# Designing a minibinder for urease subunit gamma

The target is urease subunit gamma: MNLTPKEQERLTVFMAAELARRRKERGVALNHPESVAYISDWCFERGRDGWSVAEIRAEATQLLDPEDVMEGVPEMVDIIQVEPTFPDGTKLVTVHDPIRSTAGTESDSEPESAADGGDPADAEEADS

The starting binder is: SNLMRKIAKQLIEKMKEIYIKLGGSEEDFYKFLDLFGFSKFLDPDAEVSDDDLNELMFFYVMAKYSPNAYKKFIDYPVKNQ

In silico complex, binder last:
């Protein structure tokens, strides 16, 4: 059985990403290529799930925090570009600065998740 | 093992093509292979493992989807050696 170049590439990305996921699950900080594989595979899968380019781009920056990766990785992996196949065709997805520091919340609503809600008391159930 | 070497050689060739397209030299590419332990795929007498191939696949993925990061990553250690 001969795989097309595109099929071979997709399988390569999947295998690399699966290893990266297992390493992350063990608490291993991901290096540069592992981080790229982790994010790229996720983008391919969300395209197949039928997410919009905008949804993928927004969520792809939330997959890995700087604490999940080795030093220097966030600065060096500044752009990831993939072309997932969506139900309605192949589209380019470009993710800028995919590995971001914990951004201070831009809006007050973020902090309330815990703090305002300090009465999340709420949350309280927080002992979930 | 023969299959692993065949796959690895194909990946290495594609990685080299990408590096050169980005302005890298063939000499620097082979220095990178040496520094990261990938030269063993080119030596028929060297032992290679699944872990070796997995690591190579990671760099191939970086070359494809983040080529500028790939180029910088190679250039830094190669030019500092």
């Amino acid at each position: 059985m001969n795989l097309t170049p595109k099929e071979q590439e997709r399988l390569t990305v999947f295998m690399a990403a699966e290893l990266a996921r297992r390493r992350k699950e063990r608490g291993v900080a991901l290096n540069h290529p592992e981080s790229v594989a982790y994010i790229s595979d996720w983008c391919f899968e969300r395209g197949r799930d039928g997410w919009s380019v905008a949804e993928i781009r927004a969520e792809a920056t939330q997959l890995l925090d700087p604490e999940d990766v080795m030093e220097g990785v966030p600065e060096m992996v500044d752009i990831i570009q993939v072309e997932p196949t969506f139900p309605d065709g192949t589209k380019l997805v470009t993710v800028h600065d995919p590995i971001r520091s914990t951004a201070g919340t831009e809006s007050d609503s973020e902090p309330e998740s815990a703090a305002d809600g300090g009465d999340p008391a709420d949350a309280e159930e927080a002992d979930s | 093992s023969n299959l692993m070497r065949k796959i690895a050689k194909q990946l290495i060739e594609k990685m080299k093509e990408i590096y050169i397209k980005l302005g890298g030299s063939e000499e620097d590419f082979y220095k990178f292979l040496d520094l990261f332990g990938f030269s063993k795929f080119l030596d028929p007498d060297a032992e290679v493992s699944d872990d070796d191939l997995n690591e190579l696949m990671f760099f191939y993925v970086m070359a494809k989807y983040s080529p500028n990061a790939y180029k910088k990553f190679i250039d830094y250690p190669v030019k500092n050696q």

All structures and outcomes here are computational predictions, not measurements.

## Binder helix 4 and the target's helical face

Would Val61Met in the binder be a gain or a loss for binding?

Result: A large predicted loss, so the starting design remains the baseline. Val61 rests against the target's Val13 and Ala37, and with methionine the binder cannot be placed reliably. Both side chains are hydrophobic, which suggests that the longer one lacks room.

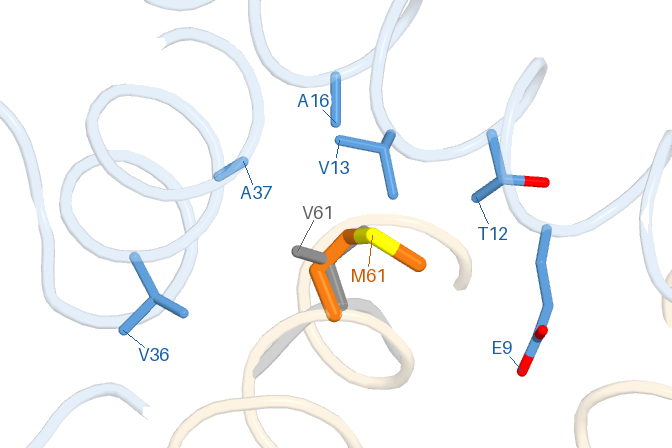
Val61Met, with the old side chain in gray, the new in orange, and target Glu9, Thr12, Val13, Ala16, Val36 and Ala37 in blue. Dashes in these pictures mark polar contacts in a single prediction; the text counts only contacts that most of the models share.

How do Phe58Glu and Ser66Ile together change binding?

Result: They sharply erode predicted binding. Phe58 lies against target Ala16, Leu19, Arg23, Pro33, Glu34 and Ala37, while Ser66 touches target Val36 and hydrogen-bonds to the backbone of Ile79. The variant has no dependable binding position. A negative charge near target Glu34 or the loss of serine's hydroxyl could each be responsible.

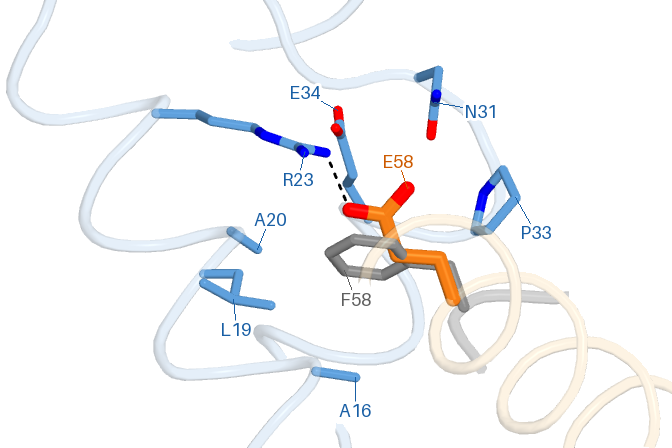
Phe58Glu, with target Ala16, Leu19, Arg23, Pro33 and Glu34.

Is the Phe58Tyr variant a better binder than the baseline?

Result: No, it is predicted to be poorer. Tyrosine adds only a hydroxyl to the ring, yet the modelled complex becomes uncertain. The patch around target Ala16 and Pro33 may have no space for even that addition.

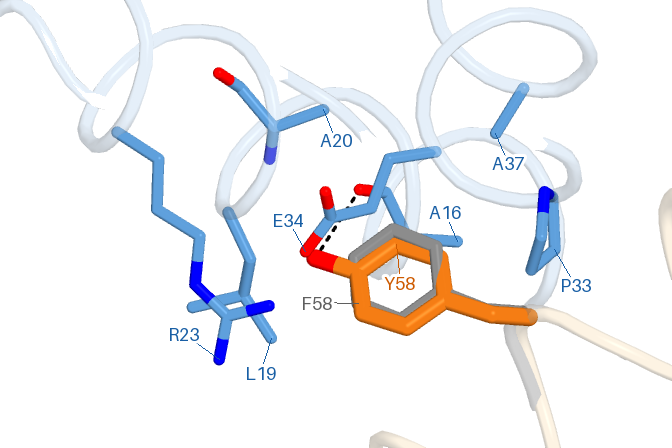
Phe58Tyr, with target Ala16, Leu19, Pro33 and Ala37.

## The early turns of helix 4

Would Asp50Phe with Asp51Glu be a gain or a loss?

Result: A predicted gain, and both changes enter the baseline. Neither position holds a steady target contact before or after, so the contacts do not explain it. Both new residues generally suit a helix better than aspartate, which may help, but neither can be credited alone.

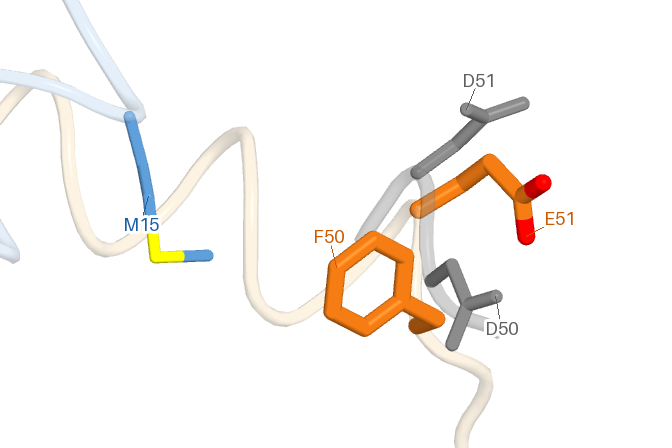
Asp50Phe and Asp51Glu, with target Met15.

What does Phe58Trp do to binding?

Result: It greatly weakens predicted binding. With tryptophan in place of the ring that lies between target Leu19 and Pro33, the binder finds no reliable placement. Tryptophan is bulkier than tyrosine and costs more, consistent with a crowded site.

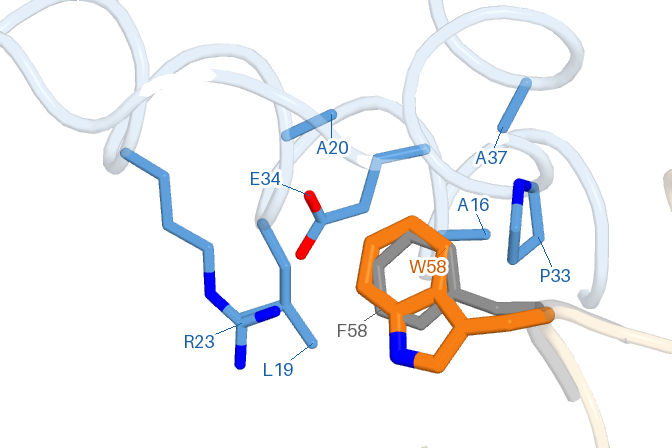
Phe58Trp, with target Ala16, Leu19, Pro33 and Ala37.

Does Asn54Leu make a better binder than the baseline?

Result: Yes, it is predicted to bind better and is carried forward. Asn54 touches target Leu19, whereas leucine reaches both Leu19 and Met15. A hydrophobic side chain probably suits these nonpolar neighbours better than an amide. Elsewhere, binder Glu55 no longer sits near the like charge of target Glu34, and binder Phe58 loses contact with target Arg23.

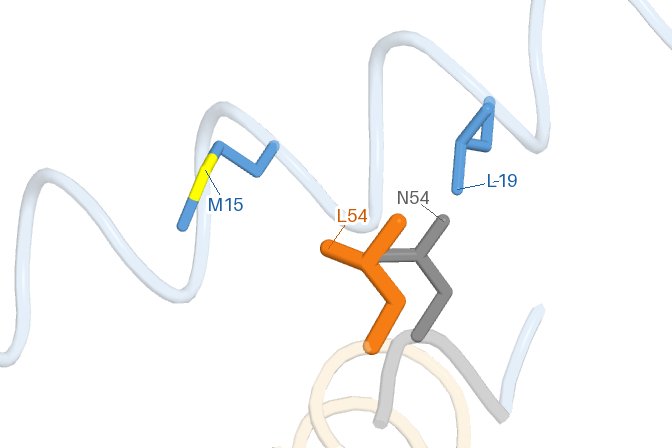
Asn54Leu, with target Met15 and Leu19.

## Where helix 4 turns into helix 5

Would Lys64His with Ala69Phe help or hurt binding?

Result: The pair is predicted to hurt it badly. Lys64 forms a salt bridge with target Glu9, where histidine offers only a hydrogen bond. Ala69 sits against target Met76 and Val77, but phenylalanine meets His32 instead. Binder Tyr60, Lys72 and Phe73 also lose their contacts with target Glu9, Met76 and His32, respectively. The lost charge, the added bulk or both could be the cause.

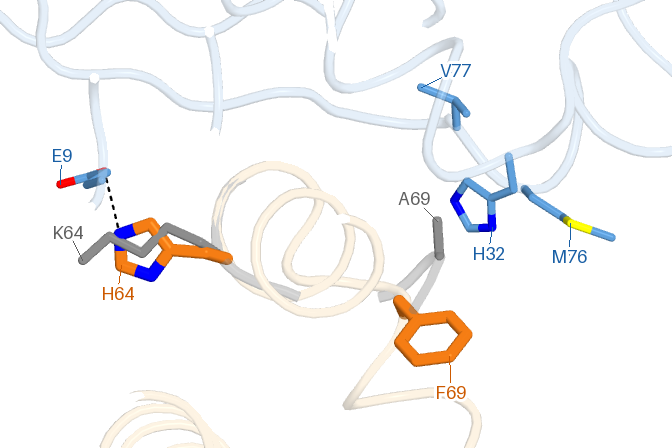
Lys64His and Ala69Phe, with target Glu9, His32, Met76 and Val77.

How does Phe73Asn change binding?

Result: It erodes predicted binding. Phe73 spans target His32 and Met76. Asparagine still touches His32 and adds a hydrogen bond to it, but gives up Met76. The polar bond apparently does not repay the lost hydrophobic contact.

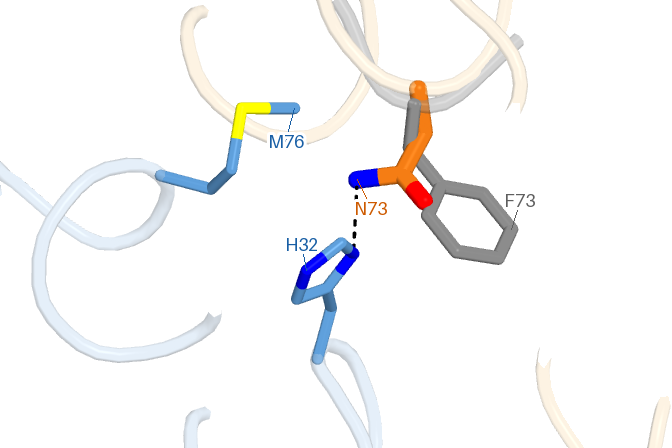
Phe73Asn, with target His32 and Met76.

Is the Tyr65Ser variant an improvement on the baseline?

Result: No, it is expected to bind far more poorly. Tyr65 hydrogen-bonds to target Glu9 and nestles among Val13, Ser40, Phe44 and Val82. Serine keeps the backbone hydrogen bond with target Gln81 and bonds to Ser40, but loses the rest. Filling this pocket seems to require a large side chain.

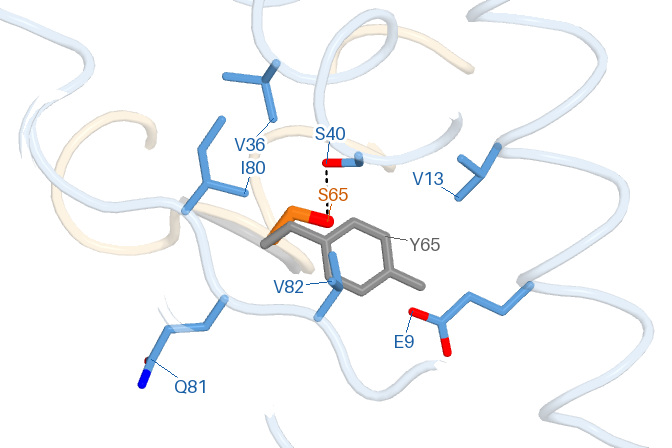
Tyr65Ser, with target Glu9, Val13, Ser40, Gln81 and Val82.

## The flanks of the interface

Would Phe50Trp be a gain or a loss?

Result: Neither one. Predicted binding is about the same, and the baseline keeps Phe50. Phenylalanine only grazes target Met15, and tryptophan makes no lasting contact, so ring size seems to matter little here. New contacts from binder Phe58 to target Ala20 and binder Val61 to target Val36 bring no net benefit.

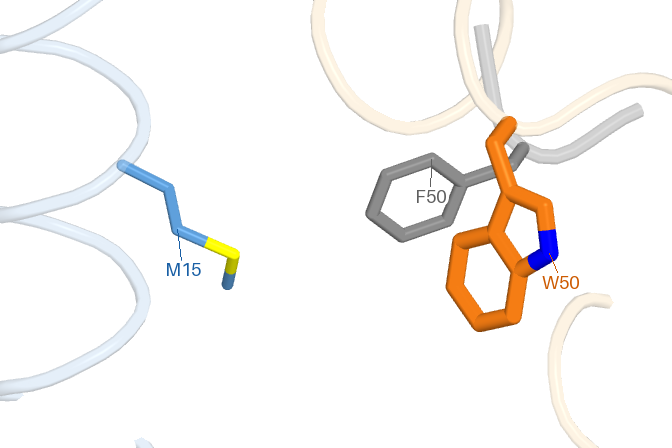
Phe50Trp, with target Met15.

How do Gln10Asn and Lys72Phe together affect binding?

Result: They cut predicted binding sharply. Binder position 10, in helix 1, just brushes target Gln8 with either residue. Phe72 keeps lysine's contact with target Met76 but cannot form its salt bridge with Asp78, and binder Ala69 loses target Val77. The missing salt bridge is a plausible cause, though the two changes are not tested separately.

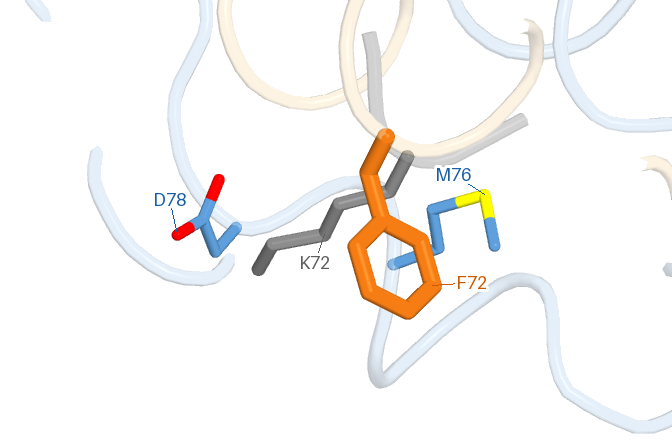
Lys72Phe, with target Met76 and Asp78.

Does the Phe73Ser variant bind better than the baseline?

Result: No, its predicted binding is poorer. Serine hardly reaches target His32 and Met76, both of which the ring covers, and binder Ala69 loses target Val77. As with asparagine, a small polar residue appears unable to replace the ring's broad surface.

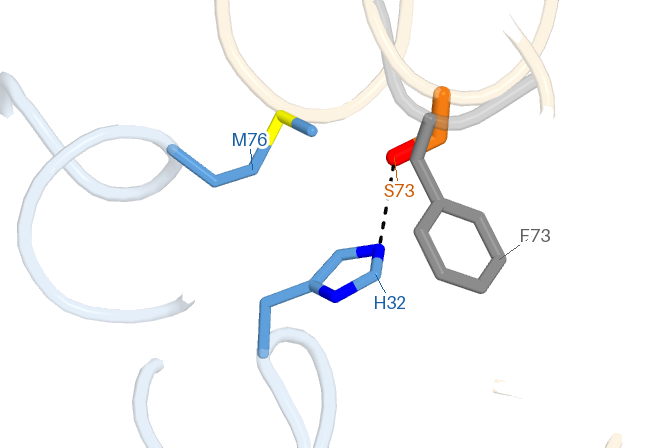
Phe73Ser, with target His32 and Met76.

## The central patch and neighbouring helix 5

Would Met62Val be a gain or a loss for binding?

Result: A large predicted loss. Met62 lies along target His32 and Pro33, and with valine the complex cannot be modelled with confidence. Valine may be too short to reach them, and its branching near the backbone is less suited to a helix.

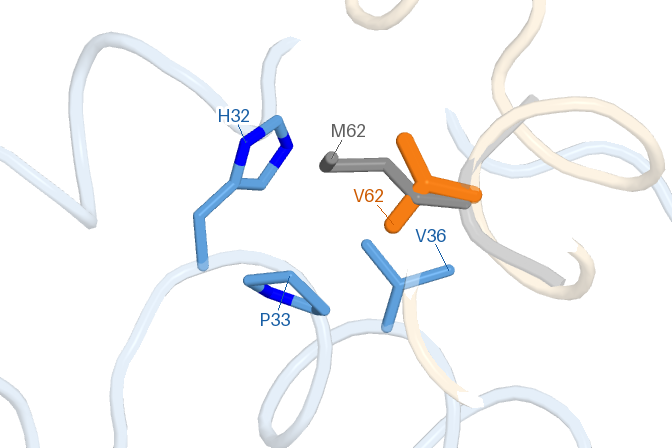
Met62Val, with target His32, Pro33 and Val36.

What happens to binding when Phe58Tyr and Met62Val are combined?

Result: Predicted binding falls steeply. Both original residues touch target Pro33, and replacing them leaves the binder's position uncertain. Each change is unfavourable alone, and neither rescues the other.

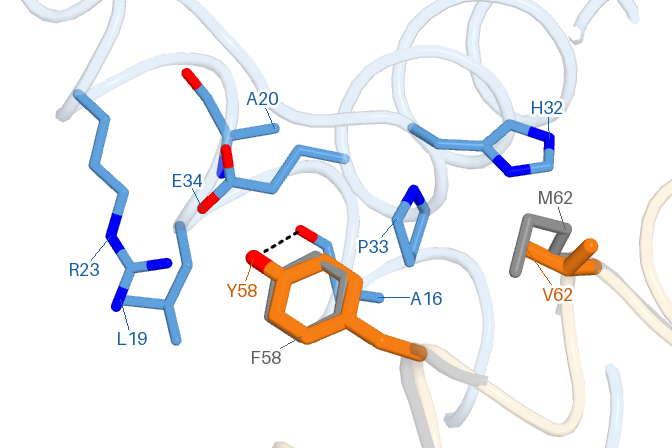
Phe58Tyr and Met62Val, with target Ala16, Leu19, His32 and Pro33.

Is the Val61Trp variant a better binder than the baseline?

Result: No, it is predicted to be much poorer. Valine fits against target Val13 and Ala37, while tryptophan yields no trustworthy complex. Together with the methionine variant, this points to a tight space around binder position 61.

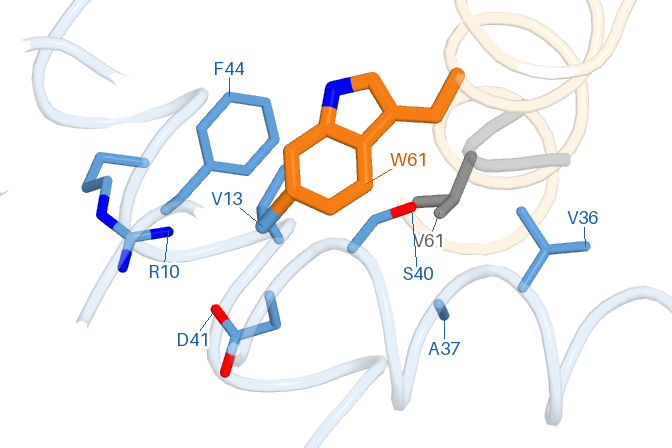
Val61Trp, with target Val13, Val36, Ala37, Ser40 and Phe44.

Would Ile74Tyr be a gain or a loss?

Result: A predicted loss. Neither side chain touches the target consistently, so the effect is probably indirect. Binder Ala69 loses target Met76 while binder Val61 gains target Val36, which may reflect a shift of the helices but does not settle the cause.

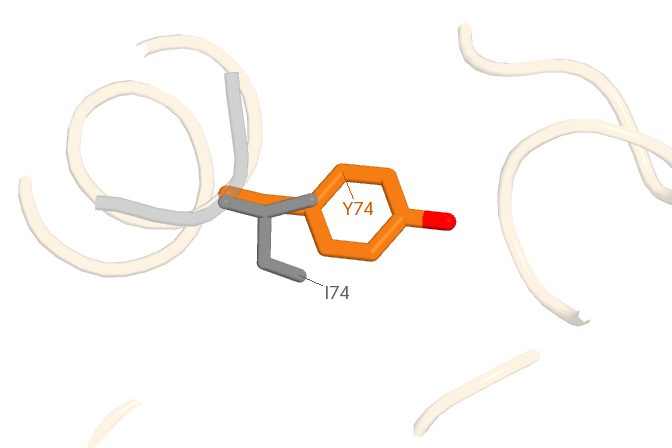
Ile74Tyr, with no target residue close enough to be drawn.

How do Ser66Ile and Phe73Leu together change binding?

Result: They severely erode predicted binding, leaving no reliable placement. Isoleucine lacks the hydroxyl with which Ser66 bonds to the backbone of target Ile79, and leucine offers less surface than phenylalanine to target His32 and Met76. Both variants containing Ser66Ile fare badly, but each carries another change, so its own cost is unknown.

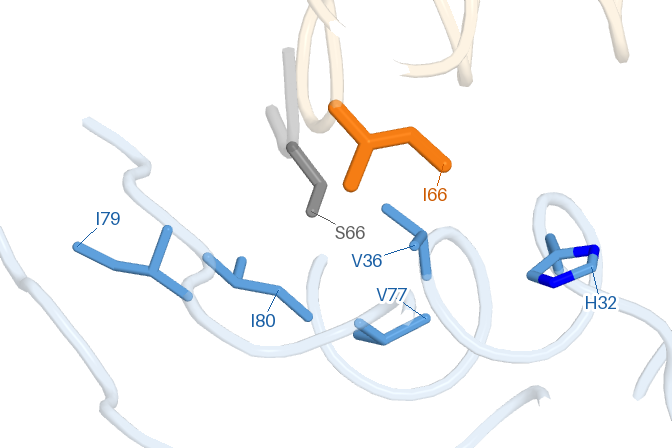
Ser66Ile, with target His32, Val36, Val77, Ile79 and Ile80.

Does Phe58Ala make a better binder than the baseline?

Result: Yes, it is predicted to bind far better and becomes the baseline. Phe58 touches target Ala16, Leu19, Pro33, Glu34 and Ala37, whereas alanine keeps only Pro33. Binder Met62 gains target Val36, and binder Tyr65 loses target Ser40. The ring may itself crowd the site, with alanine letting helix 4 settle more comfortably. That reading fits the losses with tyrosine and tryptophan: a side chain can touch many neighbours without fitting well among them.

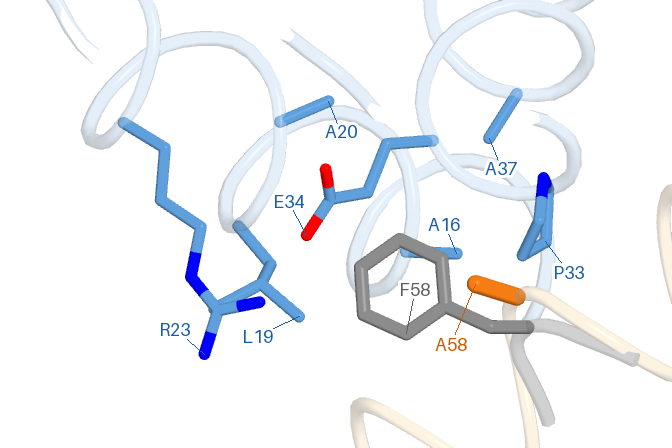
Phe58Ala, with target Ala16, Leu19, Pro33, Glu34 and Ala37.

## The whole interface

The best design carries Asp50Phe, Asp51Glu, Asn54Leu and Phe58Ala. Its interface is modelled with confidence, and it is predicted to bind far better than the starting design.

Its sequence is: SNLMRKIAKQLIEKMKEIYIKLGGSEEDFYKFLDLFGFSKFLDPDAEVSFEDLLELMAFYVMAKYSPNAYKKFIDYPVKNQ

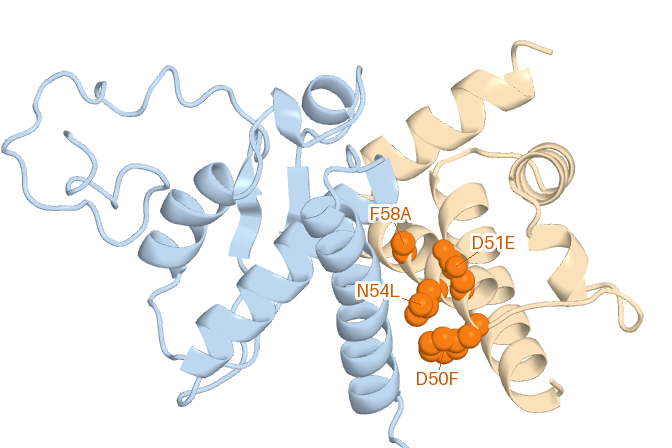
The final complex, with the target in pale blue, the binder in pale orange and the side chains that differ from the start as orange spheres.

The predictions favor a close fit along the middle of binder helix 4: a small alanine at 58 against target Pro33, a compact valine at 61 against target Val13 and Ala37, and a long, flexible methionine at 62 beside target His32. Near the start of that helix, they favor hydrophobic Leu54. In the final model, it and binder Phe50 touch target Met15, while binder Glu51 and Glu55 form salt bridges with target Arg23.

Aromatic rings are favored at binder position 65, where tyrosine reaches target Val13, Phe44 and Val82, and at 73, where phenylalanine covers target His32 and Met76. The salt bridges from binder Lys64 and Lys72 to target Glu9 and Asp78 also look worth keeping, as do the binder's small Ser66 and Ala69, although that evidence comes only from paired changes.

The changes to avoid, according to the predictions, are added bulk at binder positions 58 and 61, a short branched residue at 62, small polar residues at 65 and 73, and tyrosine at 74.